The target is a type II toxin-antitoxin system VapC family toxin from Sphingomonas.

Target sequence: MIIVDTSIVGPFVLPDEAATLPPEVVNRVFDSSLIVPHHWRLEVANMLRTAVRRDRITIGQRETILRRLASLEVIVDWLGQDQVWTTVLALSDRFELTPYDAAYLELAQRHDGALATLDHRLAAAAAHLSISLVVLES

Starting minibinder sequence: NDKKFEKTLKKLEKLVKKLEKMDGKDNKKEIAQLAVQIAVELDKISKKTKSKKIKKMVVKLFKELIKILKKQKILALWLEALLEEAKRSLQ

This is the structural model for those sequences.
Amino acid sequence: MIIVDTSIVGPFVLPDEAATLPPEVVNRVFDSSLIVPHHWRLEVANMLRTAVRRDRITIGQRETILRRLASLEVIVDWLGQDQVWTTVLALSDRFELTPYDAAYLELAQRHDGALATLDHRLAAAAAHLSISLVVLES
Amino acid sequence: NDKKFEKTLKKLEKLVKKLEKMDGKDNKKEIAQLAVQIAVELDKISKKTKSKKIKKMVVKLFKELIKILKKQKILALWLEALLEEAKRSLQ
């Protein structure tokens, strides 16, 4: 089971990021069962809205991307909501991450799962916590 | 200009043939990079042309790219999004 943040979605759905990651890594992540915190969908929506505003994709392309992402097996974790003001906030303070980013660490620890991210700060914190990383370069 | 687009499409078709011959075992990154280059140019043509003939050629080449990437087991949702937009533009 793999925890995914928004940064790892880019190479999968945005043409201008498609060559930034080895295809083997993209396949390993997106052929797996994925688990995300509740706010991940809002982060993806914001990423795609920004991509349209910056002319990286069209509105029509965004509709296709969203439809295809919705067809993936992505599990939304509901238990993490109860951890936001406790464990998540503590991780946020410890690693100087936003609570939005720290929630991915809490989720990975609770599920004993691997984290897939391109965010160097998040990856460094995960490594410090001995959370397995799918993308090993920092 | 449709004549410029047709010339570019012939060039892109040759690149698709080159991509089809590449061995994915040791070249998946190069295959992905070349596929992105081809797809970006196809998308530009699709957005600028009013010719149904040229749009059909663009859609055909997108479909060929997807087949090649599927054979190489390269997941490319970004390419599917480009194809579907080109198909919507055609009708």

Every structure and outcome here was computed, and none was measured.

## Candidate 1

We begin with three edits to the binder, K28D, E80P and R88E, which made it far less likely to bind, by the model. In the starting design, our baseline, K28 on helix 2 had rested against target P23. On helix 4, E80 had formed a salt bridge with target R68, and R88 had hydrogen-bonded to target G60 and T64. Now no reliable complex emerged. Proline removes a charge and may have distorted the helix, but the blame could not be divided.

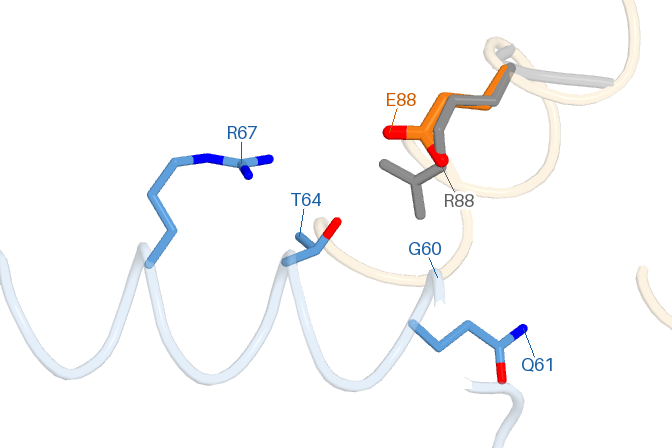
R88E laid onto the baseline pose near target G60, Q61, T64 and R67, with the old side chain gray, the new one orange and target residues blue. In every panel, a dashed line is a polar contact in that particular model; a bond that most other predictions lack is treated as absent in the text.

## Candidate 2

With K28E, L75I and E85K, the modelled interaction became much weaker. The binder's loop residue L75 had nestled against target F12, N27 and F30, while E85 on helix 4 had hydrogen-bonded to target T58. The model could not place this candidate with confidence. Either charge reversal, or isoleucine's branch near the backbone, could have been responsible.

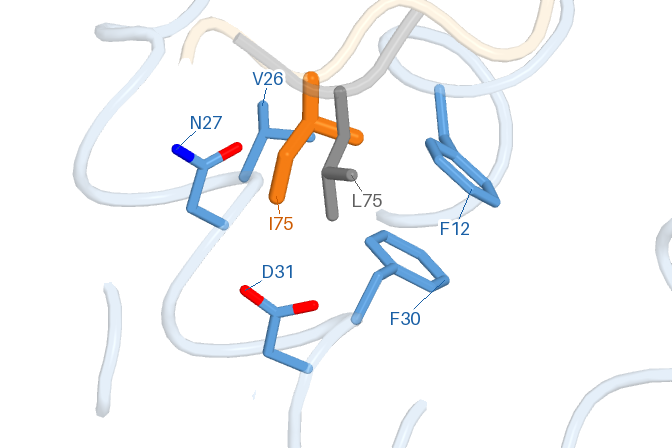
L75I laid onto the baseline pose, beside target F12, N27 and F30.

## Candidate 3

L82P alone left the binder far less likely to bind, by the model. The leucine had reached from helix 4 to target P15, and no dependable arrangement survived its replacement. Proline lacks the backbone hydrogen a helix uses for bonding, so the damage probably went beyond one nonpolar contact.

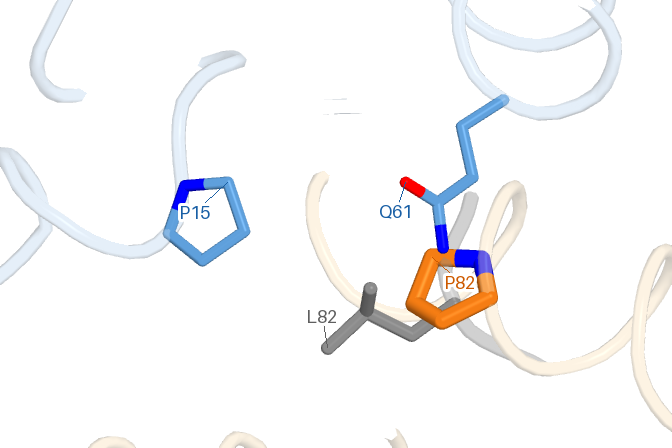
L82P overlaid on the baseline pose, with target P15 and Q61.

## Candidate 4

Next came K28H, and the modelled interaction weakened sharply. The binder's lysine had leaned on target P23, whereas with histidine the whole placement was uncertain. A shorter, mostly neutral ring differs greatly from a flexible cation, but that modest contact hardly explained so large a loss.

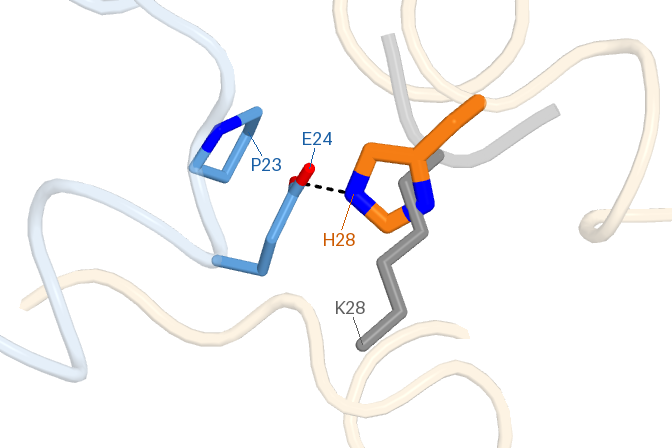
K28H beside target P23 and E24.

## Candidate 5

A32N made the binder far more likely to bind, by the model. Alanine, on helix 2, had only grazed target P23. Asparagine settled against that proline and hydrogen-bonded to the backbone of target A18, although binder K28 eased away from P23. A small amide suits an exposed loop backbone, which plausibly explains the gain. This candidate became the baseline.

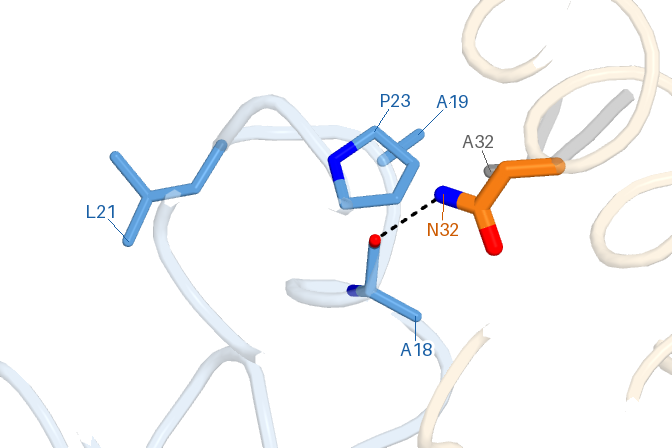
A32N among target A18, A19, L21 and P23.

## Candidate 6

After L75K, the modelled interaction was about as strong as before. Lysine kept the binder loop's contacts with target F12, N27 and F30, including the backbone hydrogen bond to N27, and added a salt bridge to target D31. Its long carbon chain apparently stood in for leucine, while the charge pair brought no clear benefit. The edit was not kept.

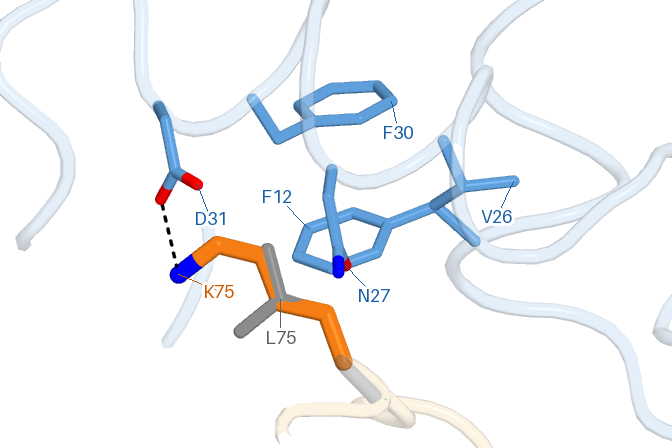
L75K with target F12, N27, F30 and D31.

## Candidate 7

Together, K28Y, W78V and A81T greatly weakened the modelled interaction. K28 had only skimmed the target, but on helix 4, W78 had covered target V13, L14, P15 and A18, and A81 had fitted against target Q61, T64 and I65. No trustworthy complex remained. Shrinking the large residue and enlarging the small one could each have spoiled the fit.

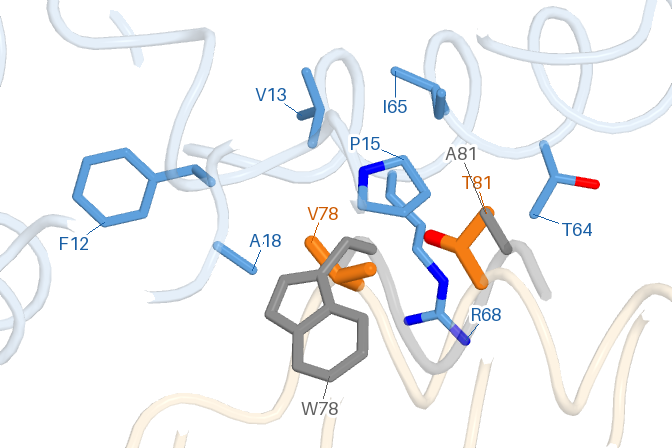
W78V and A81T facing target V13, P15, A18, T64 and I65.

## Candidate 8

By the model, I74T was far less likely to bind than the baseline. Isoleucine in the binder's loop had lain against target P23, and the threonine version had no clear placement. A smaller, more polar side chain is probably a poorer partner for proline's nonpolar ring.

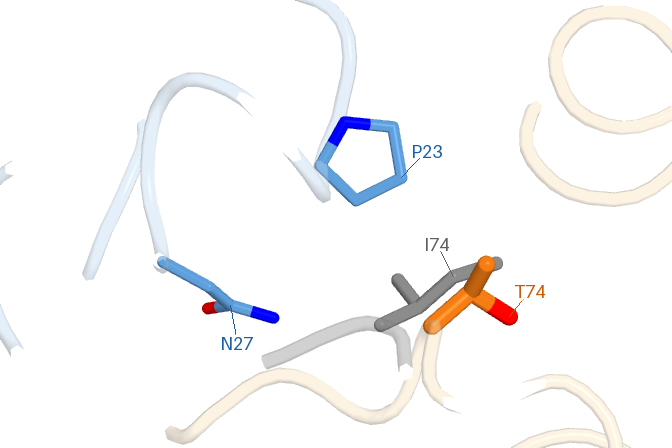
I74T near target P23 and N27.

## Candidate 9

D43T weakened the modelled interaction. Aspartate on helix 2 had hydrogen-bonded to target Q61, whereas threonine made no lasting contact. Binder K28 gained packing against target P23, as did binder E85 against target T58, but these apparently could not replace a carboxylate accepting a hydrogen bond from the glutamine.

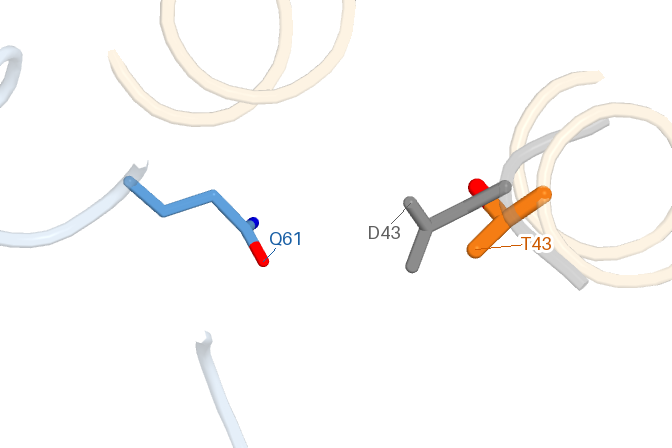
D43T opposite target Q61.

## Candidate 10

Combining I74M, L75M and L82N made binding far less likely, by the model. The two loop residues had covered target P23, F12, N27 and F30 between them, and binder L82 had met target P15. The new contacts could not be read reliably. Flexible methionines may have fitted less snugly, or asparagine may have been too polar, but no edit was isolated.

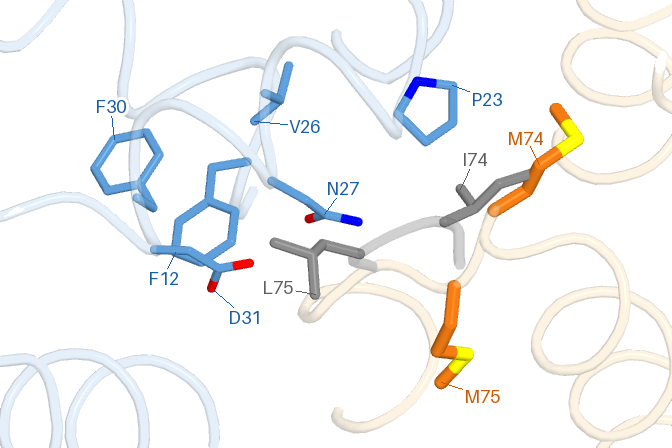
I74M and L75M alongside target F12, P23, N27 and F30.

## Candidate 11

E84D left the binder about as likely to bind, by the model. On helix 4, the shorter acid stayed against target T64, added a hydrogen bond to it and formed a salt bridge with target R67. Binder K28 also returned to target P23. The new polar bonds may merely have repaid the cost of shedding water, and the baseline stood.

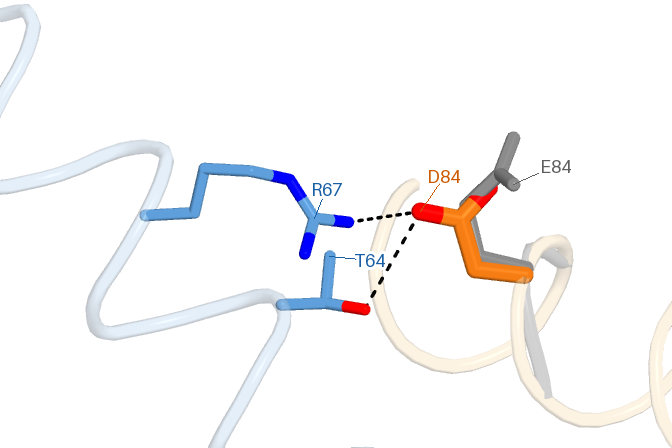
E84D with target T64 and R67.

## Candidate 12

The single edit W78I produced a much weaker modelled interaction. Tryptophan had spread across target V13, L14, P15 and A18 while its backbone bonded to that of target F12. With isoleucine, the binder found no convincing position. Being hydrophobic was not enough, which suggests that the broad ring mattered.

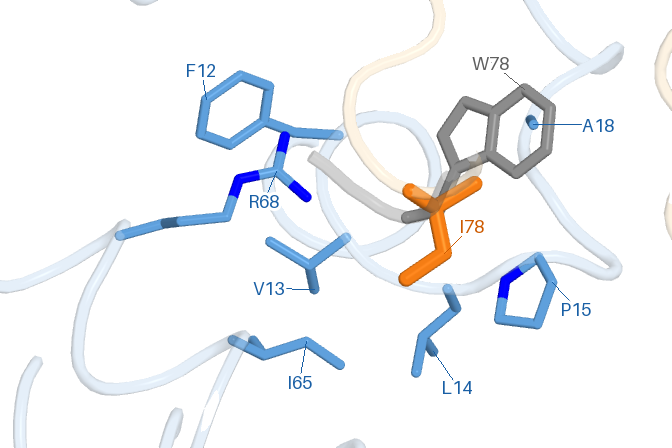
W78I against target F12, V13, L14, P15 and A18.

## Candidate 13

L77V, W78Y and E85D made the binder far less likely to bind, by the model. Here the new contacts could be read. On helix 4, V77 no longer reached target L69, Y78 lost target V13 and L14, and both lost their backbone hydrogen bonds with target F12. Binder D43 also lost its bond to target Q61, and binder L75 slipped off target F30. D85 gained a hydrogen bond to target Q61, but the eroded hydrophobic core probably outweighed it.

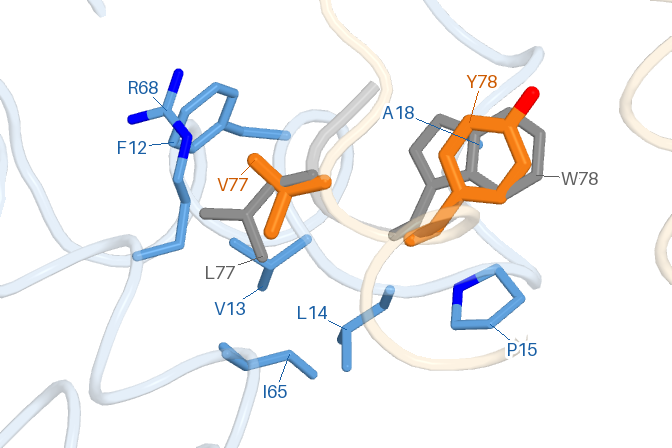
L77V and W78Y amid target F12, V13, P15, A18, I65 and R68.

## Candidate 14

With A81L, the modelled interaction grew far weaker. The binder's alanine had tucked its methyl group against target Q61, T64 and I65, and leucine yielded no credible complex. Where two helices approach closely, a larger side chain probably pushes them apart.

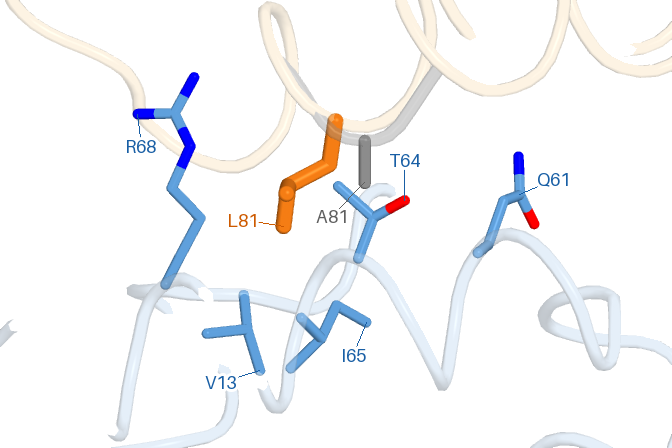
A81L surrounded by target V13, Q61, T64, I65 and R68.

## Candidate 15

The candidate carrying K29E, I74V and E85Q was much less likely to bind, by the model. K29 on helix 2 had only brushed target P23, I74 had pressed against it, and E85 had engaged target T58 and Q61. The binder's position was now uncertain. Trimming the isoleucine or altering either charge might have done the harm.

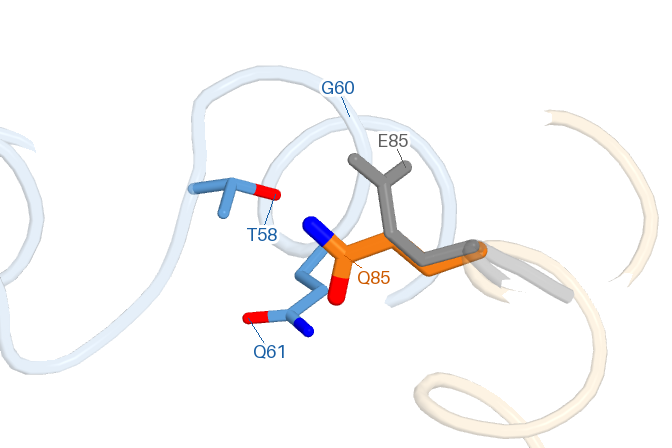
E85Q laid onto the baseline pose, near target T58, G60 and Q61.

## Candidate 16

E84Q weakened the modelled interaction by a wide margin. Glutamine sat against target T64 just as the binder's glutamate had, so the contacts did not explain the result. Since aspartate had been tolerated here, one possibility is that a negative charge near target R67 mattered.

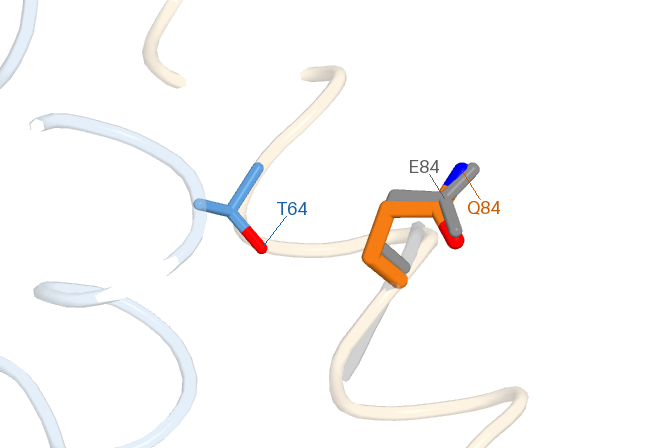
E84Q next to target T64.

## Candidate 17

K29E, N32D and K47R left the binder less likely to bind, by the model. All three lay on helix 2. E29 met target P22 but came near the like-charged target E24. D32 touched target A19 and P23 but lost the hydrogen bond to the A18 backbone, perhaps because aspartate lacks asparagine's donor group. R47 stayed at the fringe.

Binder D43 also lost its bond to target Q61, while binder K28 and E85 gained packing against target P23 and T58, respectively. Repulsion and the lost bonds were both plausible causes.

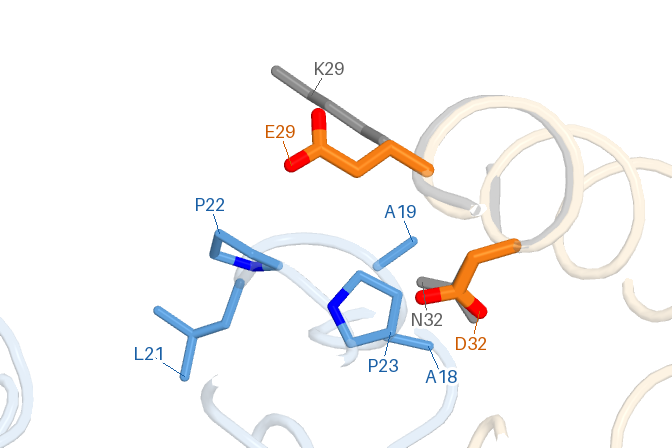
N32D and K29E near target A18, A19, P22 and P23.

## Candidate 18

With K47Q, E80D and E85D, the modelled interaction got stronger. Q47, like the lysine before it, scarcely reached target T58 and Q61, and D80 preserved the salt bridge with target R68. D85 kept the hydrogen bond to target T58, added one to Q61 and came against G60. Binder L82 now met target Q61 too.

Shorter acids may have let helix 4 sit more snugly. Still, no edit could take sole credit, and E85D had also appeared in the much poorer candidate 13. All three edits entered the baseline.

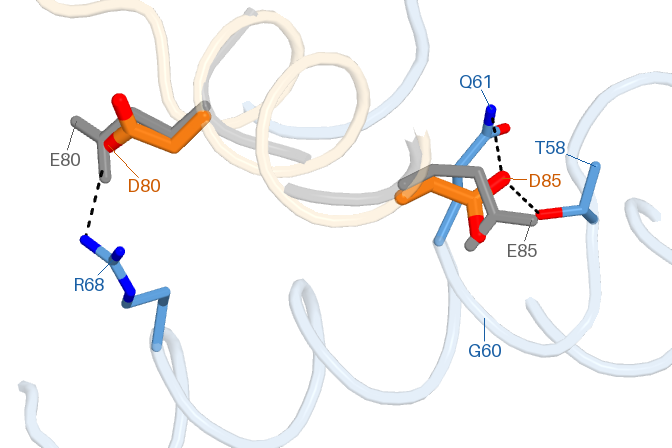
E85D and E80D with target T58, G60, Q61 and R68.

## Candidate 19

I74V, L77T and R88Q made binding far less likely, by the model. Binder I74 had rested on target P23, L77 had nested among target F12, V13, I65, R68 and L69, and R88 had bonded to the backbone of target G60. No reliable complex was found. A polar threonine in that largely hydrophobic pocket was a reasonable suspect, though the other edits could have contributed.

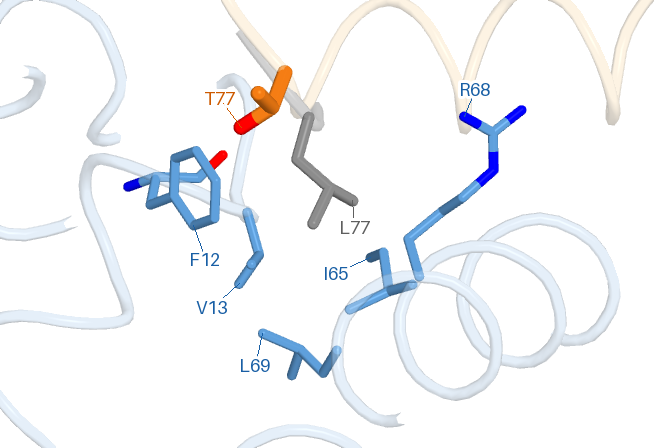
L77T overlaid on the baseline pose, among target F12, V13, I65, R68 and L69.

## The resulting design

The best design overall was candidate 18, carrying A32N, K47Q, E80D and E85D. By the model, it was far more likely to bind than the starting design, and its interface was predicted with confidence.

Final sequence: NDKKFEKTLKKLEKLVKKLEKMDGKDNKKEINQLAVQIAVELDKISQKTKSKKIKKMVVKLFKELIKILKKQKILALWLDALLEDAKRSLQ

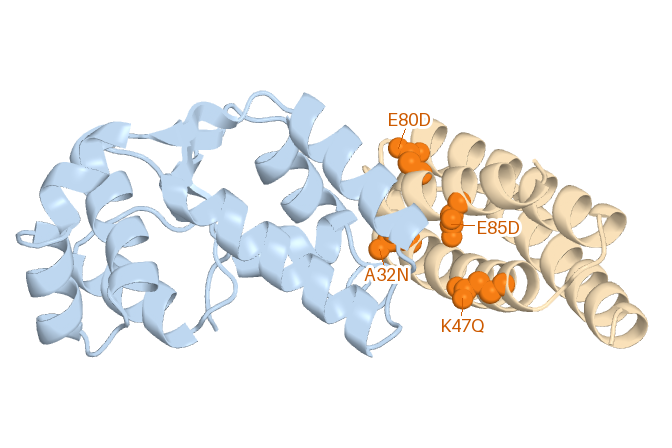
The whole final complex, with the target pale blue, the binder pale orange and the side chains of A32N, K47Q, E80D and E85D as orange spheres.

So what did this target want from a binder? The predictions favored a hydrophobic core on helix 4: leucine at 77 and tryptophan at 78, both with backbones bonded to target F12, a small alanine at 81 and leucine at 82. In the binder's loop, they favored isoleucine at 74 against target P23, and either leucine or lysine at 75.

Around that core, they favored asparagine at binder position 32 for the backbone of target A18, and aspartate at 43 for target Q61. Acids suited binder positions 80, 84 and 85, with either length accepted at 84, and aspartates at 80 and 85 favored in combination with Q47. Binder K28 and R88 were best retained, although R88 was never edited alone.

The predictions argued against proline in helix 4, bulk at 81, smaller side chains at 74 or 78 and probably at 77, and a neutral amide at 84. Extra salt bridges brought no clear predicted gain, so preserving the fit of the core came first.